# Changing a nanobody against an RpiR family regulator

The target is an RpiR family transcriptional regulator from Ligilactobacillus saerimneri, possibly a single domain of it.

Target sequence: MNDQNIINVIYSKLAGMRPTDQKIAQVLLEDPTRAVDFTISQLARLATVSDASVTRFCKSLALTGFHQLKIELAKAANDQTNYYQQVNADNIQKSIG

Starting nanobody, numbered sequentially along the chain: QVQLVESGGGLVQAGGSLRLSCAASGITISNSKMAWYRQDPGKQRALVARILGKIAINYDDSVKGRFTISRDNAKNTVHLQMNSLKPEDTAVYYCNAIRIDNLPEYWGQGTQVTVSS

In silico complex, binder last:
């Protein structure tokens, strides 16, 4: 069964993402509950990418844009079976190089 | 008041190592995106390495495998371990911080790194 949680989707795709998308994904995976409250510019600055790159990242996940990403993050943050709590930072760094 | 004070720069022969330190006061580095930038004369500052937490750690391609960014939260200090140095690494290196909660940005005064052949 496919994971429908946006955090799990981001994690599963991470190794195959473009470098700019990986930078965004890493910020989100660091603390998804904190990311619910970001503006697009705040996420872009923390990820060291442009606002346009954040929009492209969202569309690459089949989302309409950043607003929908925030909705999906909020849903995932309220899911007590958070996959990201089991994430190993060393494994993430190895997968993206 | 926030201060970022870099140290550890200097003159080193190619193939050598340096460890840069950035001591922060007035800001808690564990709640900040910390970064090292370099600046060549007449150019804009370019990102060398950044660290936000355990996951969001990134390097410029030219330094991957040679440089390591780390932080010591107890001493409120960020480091850049620079190994296998090349003449091309010669630049002024700046510590940078962005506080996560409202994103004010801070810069150190810079430290010179010079790598001779």
């Amino acid at each position: 069964m496919n994971d429908q949680n946006i955090i799990n989707v981001i994690y599963s795709k991470l190794a195959g993402m473009r470098p700019t998308d990986q930078k965004i994904a890493q910020v989100l995976l660091e603390d998804p509950t904190r990311a619910v409250d970001f503006t697009i510019s705040q996420l872009a600055r923390l990820a060291t990418v442009s606002d346009a790159s954040v929009t492209r990242f969202c569309k690459s996940l089949a989302l309409t844009g950043f607003h929908q990403l925030k909705i999906e993050l909020a849903k995932a943050a309220n899911d007590q079976t958070n996959y990201y709590q089991q994430v190993n930072a060393d494994n993430i760094q190895k997968s993206i190089g | 008041q926030v201060q970022l004070v870099e140290s550890g720069g200097g003159l080193v022969q190619a193939g050598g190592s340096l460890r840069l330190s950035c001591a922060a006061s007035g800001i808690t580095i564990s709640n900040s995106k910390m970064a090292w930038y370099r600046q060549d004369p007449g150019k804009q500052r370019a990102l060398v390495a950044r660290i936000l937490g355990k996951i969001a750690i990134n390097y410029d391609d030219s330094v991957k495998g040679r440089f390591t960014i780390s932080r010591d939260n107890a001493k409120n200090t960020v480091h850049l371990q620079m190994n296998s140095l090349k003449p091309e690494d010669t630049a002024v290196y700046y510590c940078n911080a962005i506080r996560i909660d409202n994103l004010p940005e801070y810069w150190g005064q810079g430290t010179q790194v010079t790598v001779s052949s």

Every structure and binding outcome described here is a computational prediction, not a measurement.

## Candidate 1: Lys33Met

The Lys33Met change is predicted to help binding. In the binder's CDR1, lysine packs against target Leu46 and hydrogen-bonds to Thr48, while methionine keeps only the packing. Binder Arg50 and Ile55 also lose hydrogen bonds, to target Lys23 and Gln93 respectively. The contacts alone don't explain the gain, though an uncharged side chain may sit more comfortably beside a leucine. This candidate becomes the reference, the design that further changes build on and are compared with.

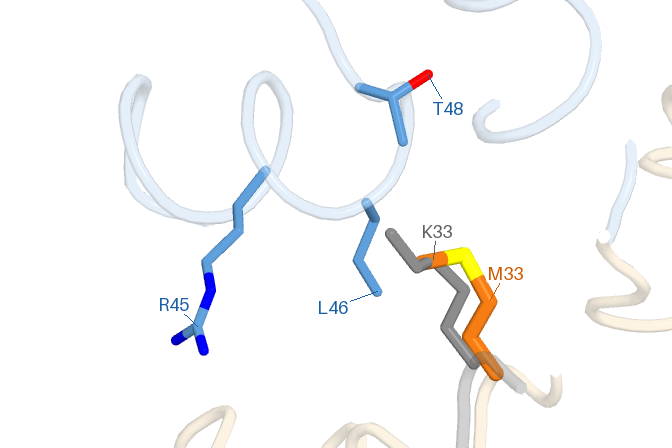
Lys33Met near target Arg45, Leu46 and Thr48, with the old side chain in gray, the new one in orange and target residues in blue. Throughout, dashed lines are the polar contacts of just the one model drawn; the description keeps to bonds found in a majority of the models.

## Candidate 2: Ile57Asp

Ile57Asp deserves a look because it severely impairs predicted binding. In the reference, this CDR2 residue makes a backbone hydrogen bond to target Gln93; with aspartate, no reliable binding mode emerges. Aspartate has the same backbone atoms, so the cause may be indirect, perhaps the loss of a hydrophobic side chain that supports the loop.

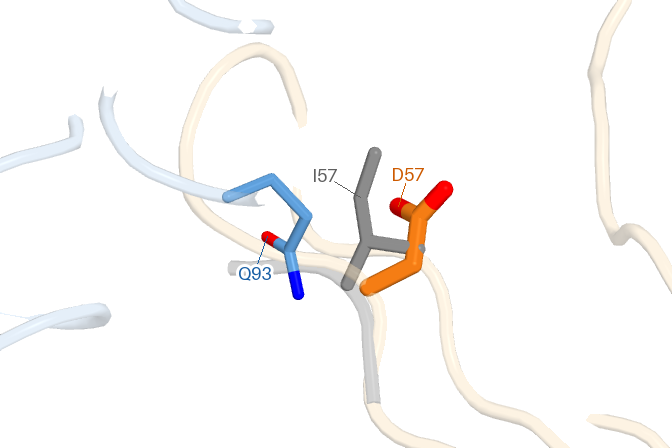
Ile57Asp laid onto the reference pose, with target Gln93.

## Candidate 3: Leu52Gly

The modelled affinity conferred by Leu52Gly trails far behind that of the reference. Leu52, in CDR2, rests against target Val27 and Glu30, and the glycine version finds no convincing place on the target. Removing the side chain probably strips Val27 of its hydrophobic cover and loosens the loop.

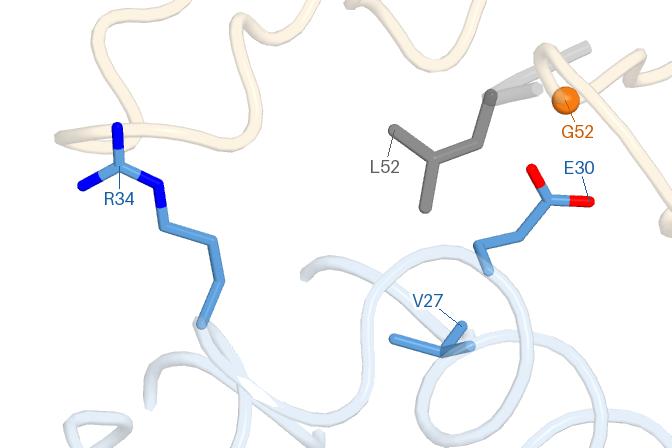
Leu52Gly with target Val27, Glu30 and Arg34.

## Candidate 4: Asn58Thr and Ile98Trp

Together, Asn58Thr and Ile98Trp are expected to leave the binder holding the target far less tightly. In the reference, CDR2's Asn58 hydrogen-bonds to target Gln26, and CDR3's Ile98 grazes target Arg45. The new complex is too uncertain to read. Threonine may not reach Gln26, or tryptophan may be too bulky, but the two effects can't be separated.

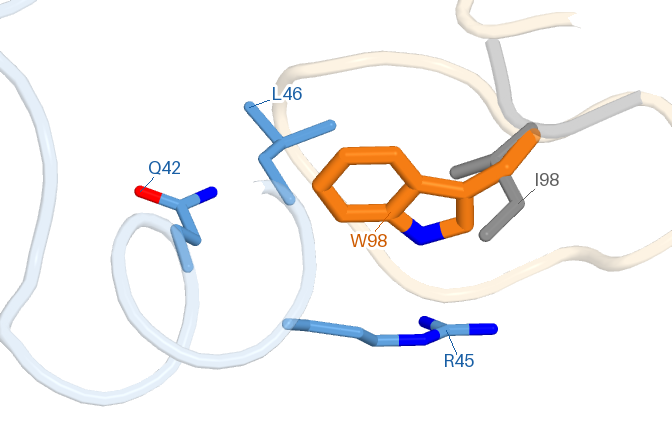
Ile98Trp laid onto the reference pose, with target Gln42, Arg45 and Leu46.

## Candidate 5: Ile55Leu

Introduced into CDR2, Ile55Leu gives a lower computed affinity. Isoleucine nestles among target Gln26, Leu29, Glu30, Ala89 and Ile92, with backbone hydrogen bonds to Gln26 and Glu30. Leucine keeps only the contacts with Leu29 and Glu30.

Elsewhere, binder Met33 and Leu47 gain packing on target Thr48, and Arg50 regains its bond to the target's Lys23 backbone, but these don't compensate. Leucine and isoleucine differ only in where they branch, so this site appears to select for shape as well as hydrophobicity.

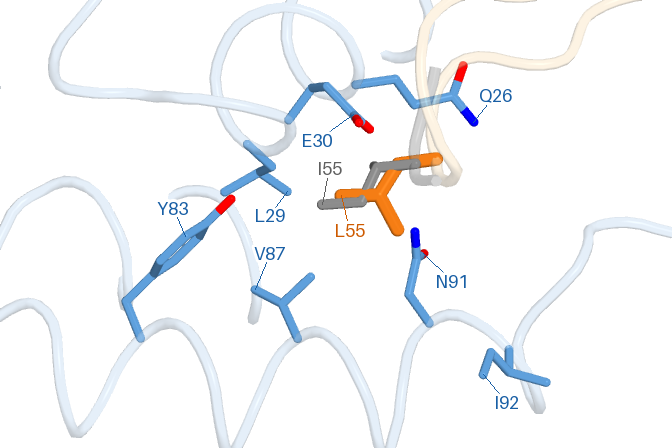
Ile55Leu among target residues including Gln26, Leu29, Glu30 and Ile92.

## Candidate 6: Met33Leu and Leu103Gly

The Met33Leu and Leu103Gly changes hurt predicted binding badly, leaving no trustworthy pose. In the reference, both positions touch target Leu46. Leu103, in CDR3, also lies against target Gln42 and Arg45 and makes a backbone hydrogen bond to the latter. Losing that side chain is a plausible cause, though branching at position 33 could also contribute.

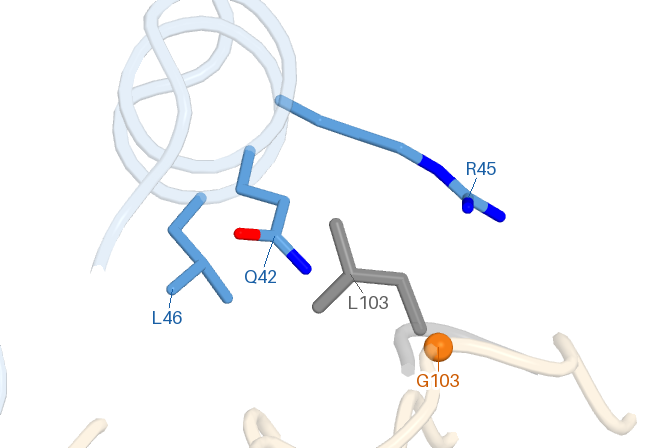
Leu103Gly laid onto the reference pose, with target Gln42, Arg45 and Leu46.

## Candidate 7: Glu105Leu

Glu105Leu is worth examining because it sharply weakens modelled binding. This CDR3 glutamate only brushes target Arg45 in the reference, although the two form a salt bridge in the starting design. With leucine, the binder can't be placed with confidence. A negative charge near Arg45 may matter more than the light contact suggests.

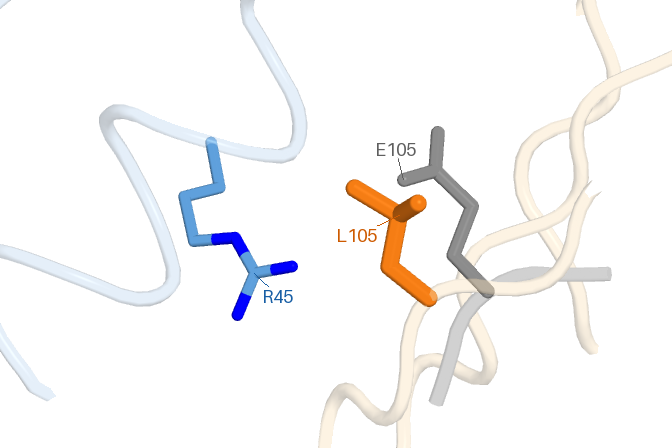
Glu105Leu with target Arg45.

## Candidate 8: Lys54Pro

The predicted affinity with Lys54Pro exceeds that of the reference. At this CDR2 position, lysine touches target Ala89 and makes a backbone hydrogen bond to Glu30. Proline has no backbone NH to donate, and packs against Glu30 instead. Its ring restricts the backbone, so it may hold the loop in a shape that suits the target. This candidate is the new reference, carrying Met33 and Pro54.

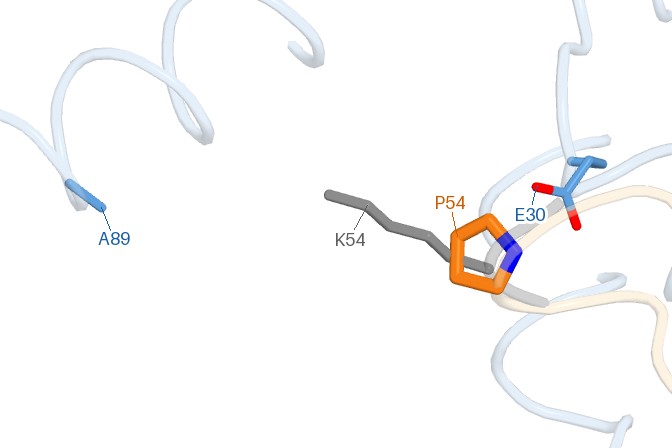
Lys54Pro with target Glu30 and Ala89.

## Candidate 9: Leu52Phe and Glu105Asp

Leu52Phe with Glu105Asp probably leaves the binder gripping the target less tightly, according to the prediction. Phenylalanine keeps leucine's contacts with target Val27 and Glu30 and also reaches Arg34 and Leu46. Aspartate preserves the salt bridge that Glu105 makes to target Arg45 in this reference.

In CDR3, Ile98 gains packing on Arg45 and Ile100 a backbone hydrogen bond to target Gln42, but Leu103 loses its packing on Gln42, Arg45 and Leu46. Either the larger ring or the shorter acid could be displacing the loop.

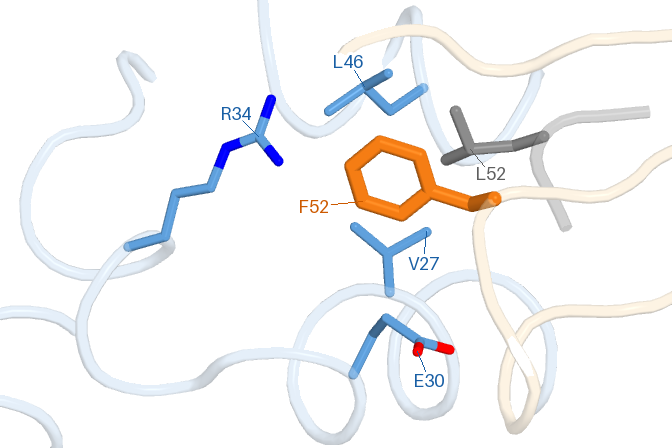
Leu52Phe with target Val27, Glu30, Arg34 and Leu46.

## Candidate 10: Ile100Pro

Placed in CDR3, Ile100Pro gives a computed affinity that is severely compromised. Isoleucine leans on target Arg34 and Phe38, whereas the proline version has no dependable pose. Proline may reach this patch poorly, or force a bend that the loop can't accommodate.

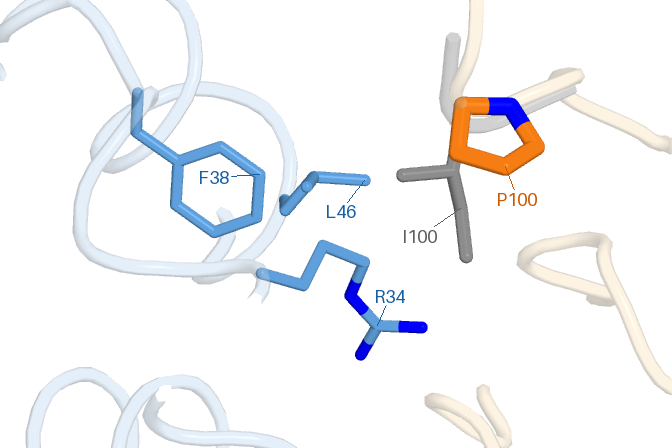
Ile100Pro laid onto the reference pose, with target Arg34, Phe38 and Leu46.

## Candidate 11: Leu52Phe and Ile100Asp

The Leu52Phe and Ile100Asp pair does heavy damage to predicted binding. The reference covers target Val27 and Glu30 with Leu52, and Arg34 and Phe38 with Ile100, but this candidate yields no credible complex. Phe52 is compatible with a pose in candidate 9, so suspicion falls on placing a charged aspartate against Phe38. Neither change is tested alone, however.

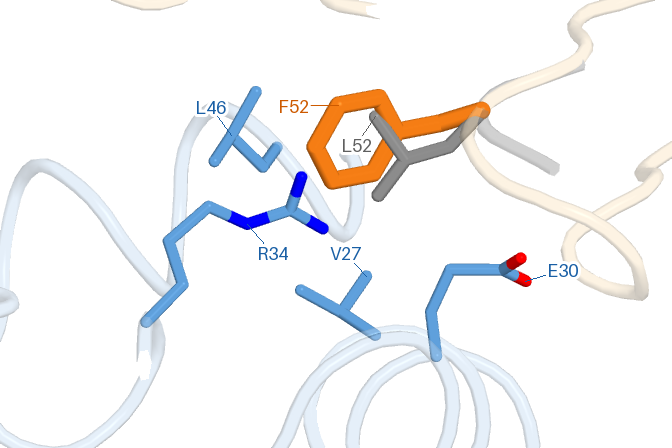
Leu52Phe laid onto the reference pose, with target Val27, Glu30, Arg34 and Leu46.

## Candidate 12: Arg50Ile

Arg50Ile merits attention because it greatly reduces expected binding. The CDR2 arginine hydrogen-bonds to the backbone of target Leu46, and without it the binder's placement becomes uncertain. Backbone carbonyls near the end of a helix are good partners for arginine. Isoleucine's shorter, nonpolar side chain can't supply that bond, which likely explains the loss.

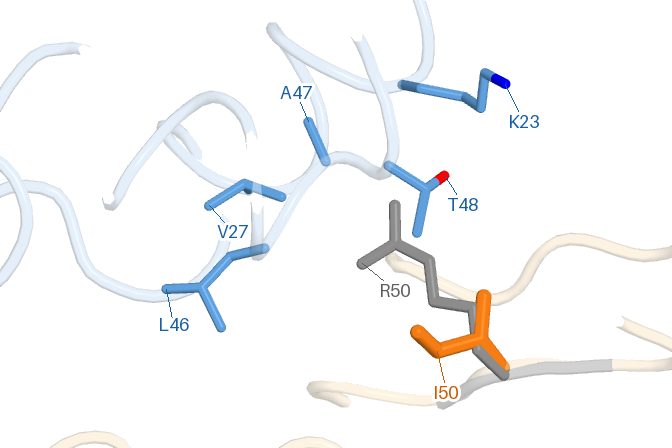
Arg50Ile laid onto the reference pose, with target Lys23, Val27, Leu46, Ala47 and Thr48.

## Candidate 13: Ile98Glu

The affinity computed for Ile98Glu falls far short of the reference's. Ile98 makes only glancing contact with target Arg45, and although glutamate could in principle pair with that arginine, no clear binding mode results. So light a contact doesn't explain the drop; the isoleucine may help organize CDR3.

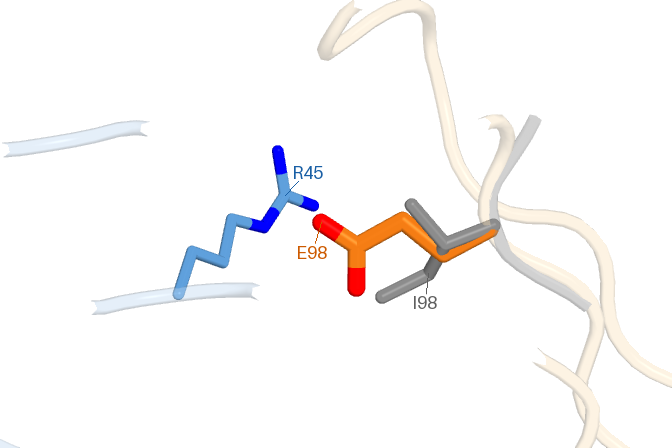
Ile98Glu laid onto the reference pose, with target Arg45.

## Candidate 14: Ile57Asn

Ile57Asn is expected to leave the binder attached much less tightly. Isoleucine just skims target Gln26 in this reference, while asparagine packs against Glu30 in a shifted pose. Binder Ile55 loses its packing on Gln26 and its backbone hydrogen bonds to Gln26 and Glu30. Since neutral asparagine and charged aspartate both fare poorly, the likely problem is losing isoleucine's hydrophobic bulk, more than charge itself.

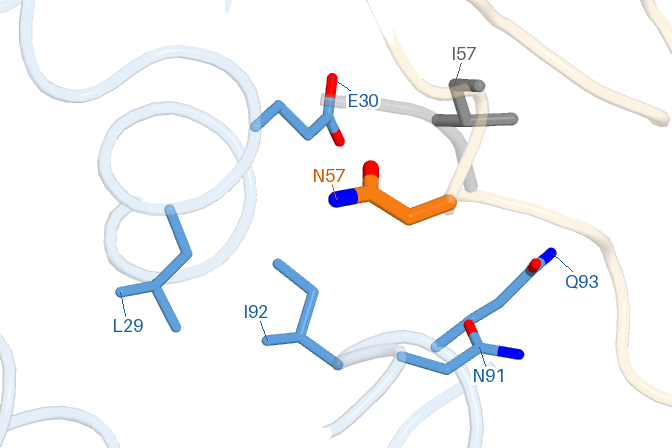
Ile57Asn with the reference binder laid onto the new pose, near target Leu29, Glu30, Asn91, Ile92 and Gln93.

## Candidate 15: Ile100Tyr and Leu103Pro

Introduced together into CDR3, Ile100Tyr and Leu103Pro lower the modelled affinity. Tyrosine retains the contacts with target Arg34 and Phe38 and adds Leu46. Binder Asn31 also gains a hydrogen bond to Arg34, and Arg50 gains packing on target Ala47.

Proline, however, gives up leucine's packing on target Gln42, Arg45 and Leu46 and its backbone bond to Arg45, which it now only grazes. That loss may outweigh the gains, though tyrosine's own effect is unknown.

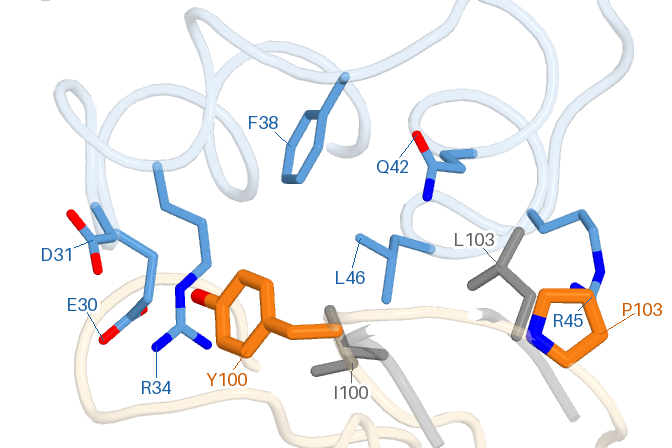
Ile100Tyr and Leu103Pro with target residues including Arg34, Phe38, Gln42, Arg45 and Leu46.

## Candidate 16: Ile29Leu and Pro104Asp

The Ile29Leu and Pro104Asp changes help predicted binding. Neither position, in CDR1 and CDR3 respectively, touches the target consistently before or after. Binder Ala56 gains packing on target Val27 and Ile98 on Arg45, while Leu103 loses its contact with Leu46 and its backbone bond to Arg45. The benefit seems indirect, perhaps through loop shape or added negative charge near Arg45, and can't be assigned to either change. Both are kept.

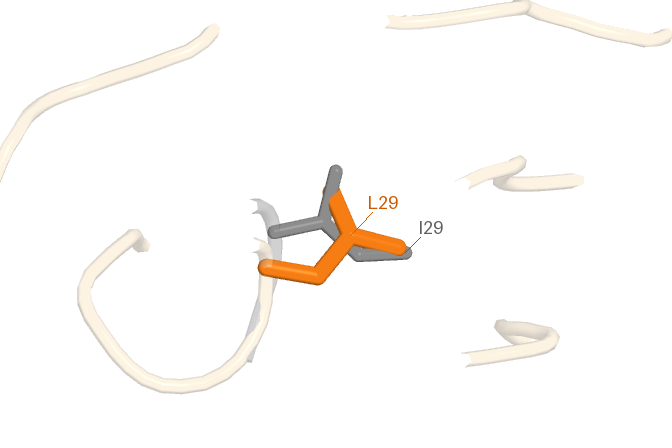
Ile29Leu with the reference binder laid onto the new pose, and no target residue close enough to draw.

## What this target wants

Candidate 16 is the best design overall, carrying Ile29Leu, Lys33Met, Lys54Pro and Pro104Asp. Its interface is confidently modelled, and its predicted binding is far better than the starting nanobody's.

Final sequence: QVQLVESGGGLVQAGGSLRLSCAASGITLSNSMMAWYRQDPGKQRALVARILGPIAINYDDSVKGRFTISRDNAKNTVHLQMNSLKPEDTAVYYCNAIRIDNLDEYWGQGTQVTVSS

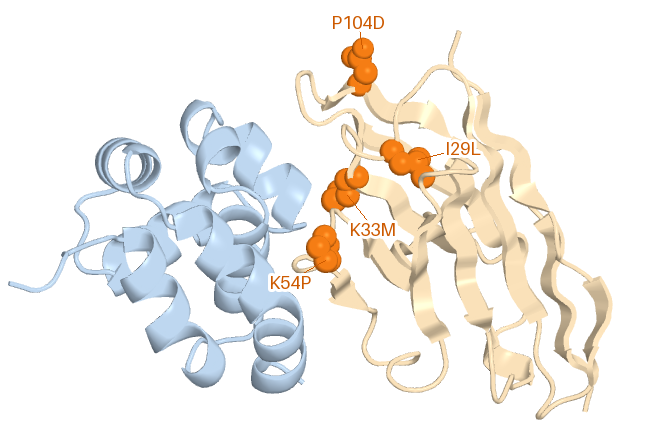
The final complex, with the target in pale blue, the binder in pale orange and the changed side chains as orange spheres.

In CDR2, the predictions favor keeping Ile55 against target Gln26, Leu29, Glu30, Ala89 and Ile92, with Leu52 covering Val27. They prefer a rigid proline at binder position 54, isoleucine at 57, and an arginine at 50 that reaches the target's Leu46 backbone. Binder Asn58 supplies a hydrogen bond to Gln26, though it is never changed alone.

Around the target helix bearing Gln42, Arg45 and Leu46, they favor hydrophobic packing from binder Met33, Ile98, Ile100 and Leu103, with Ile100 also covering target Arg34 and Phe38. Position 105 appears to need an acid facing Arg45. Leu29 and Asp104 are favored as a pair, without direct contact.

The predictions argue against glycine at binder position 52, leucine at 55, proline at 100, small polar residues at 57, glutamate at 98, and nonpolar replacements for Arg50 or Glu105. Larger rings that add contacts are also a doubtful trade when the same design loses Leu103's packing.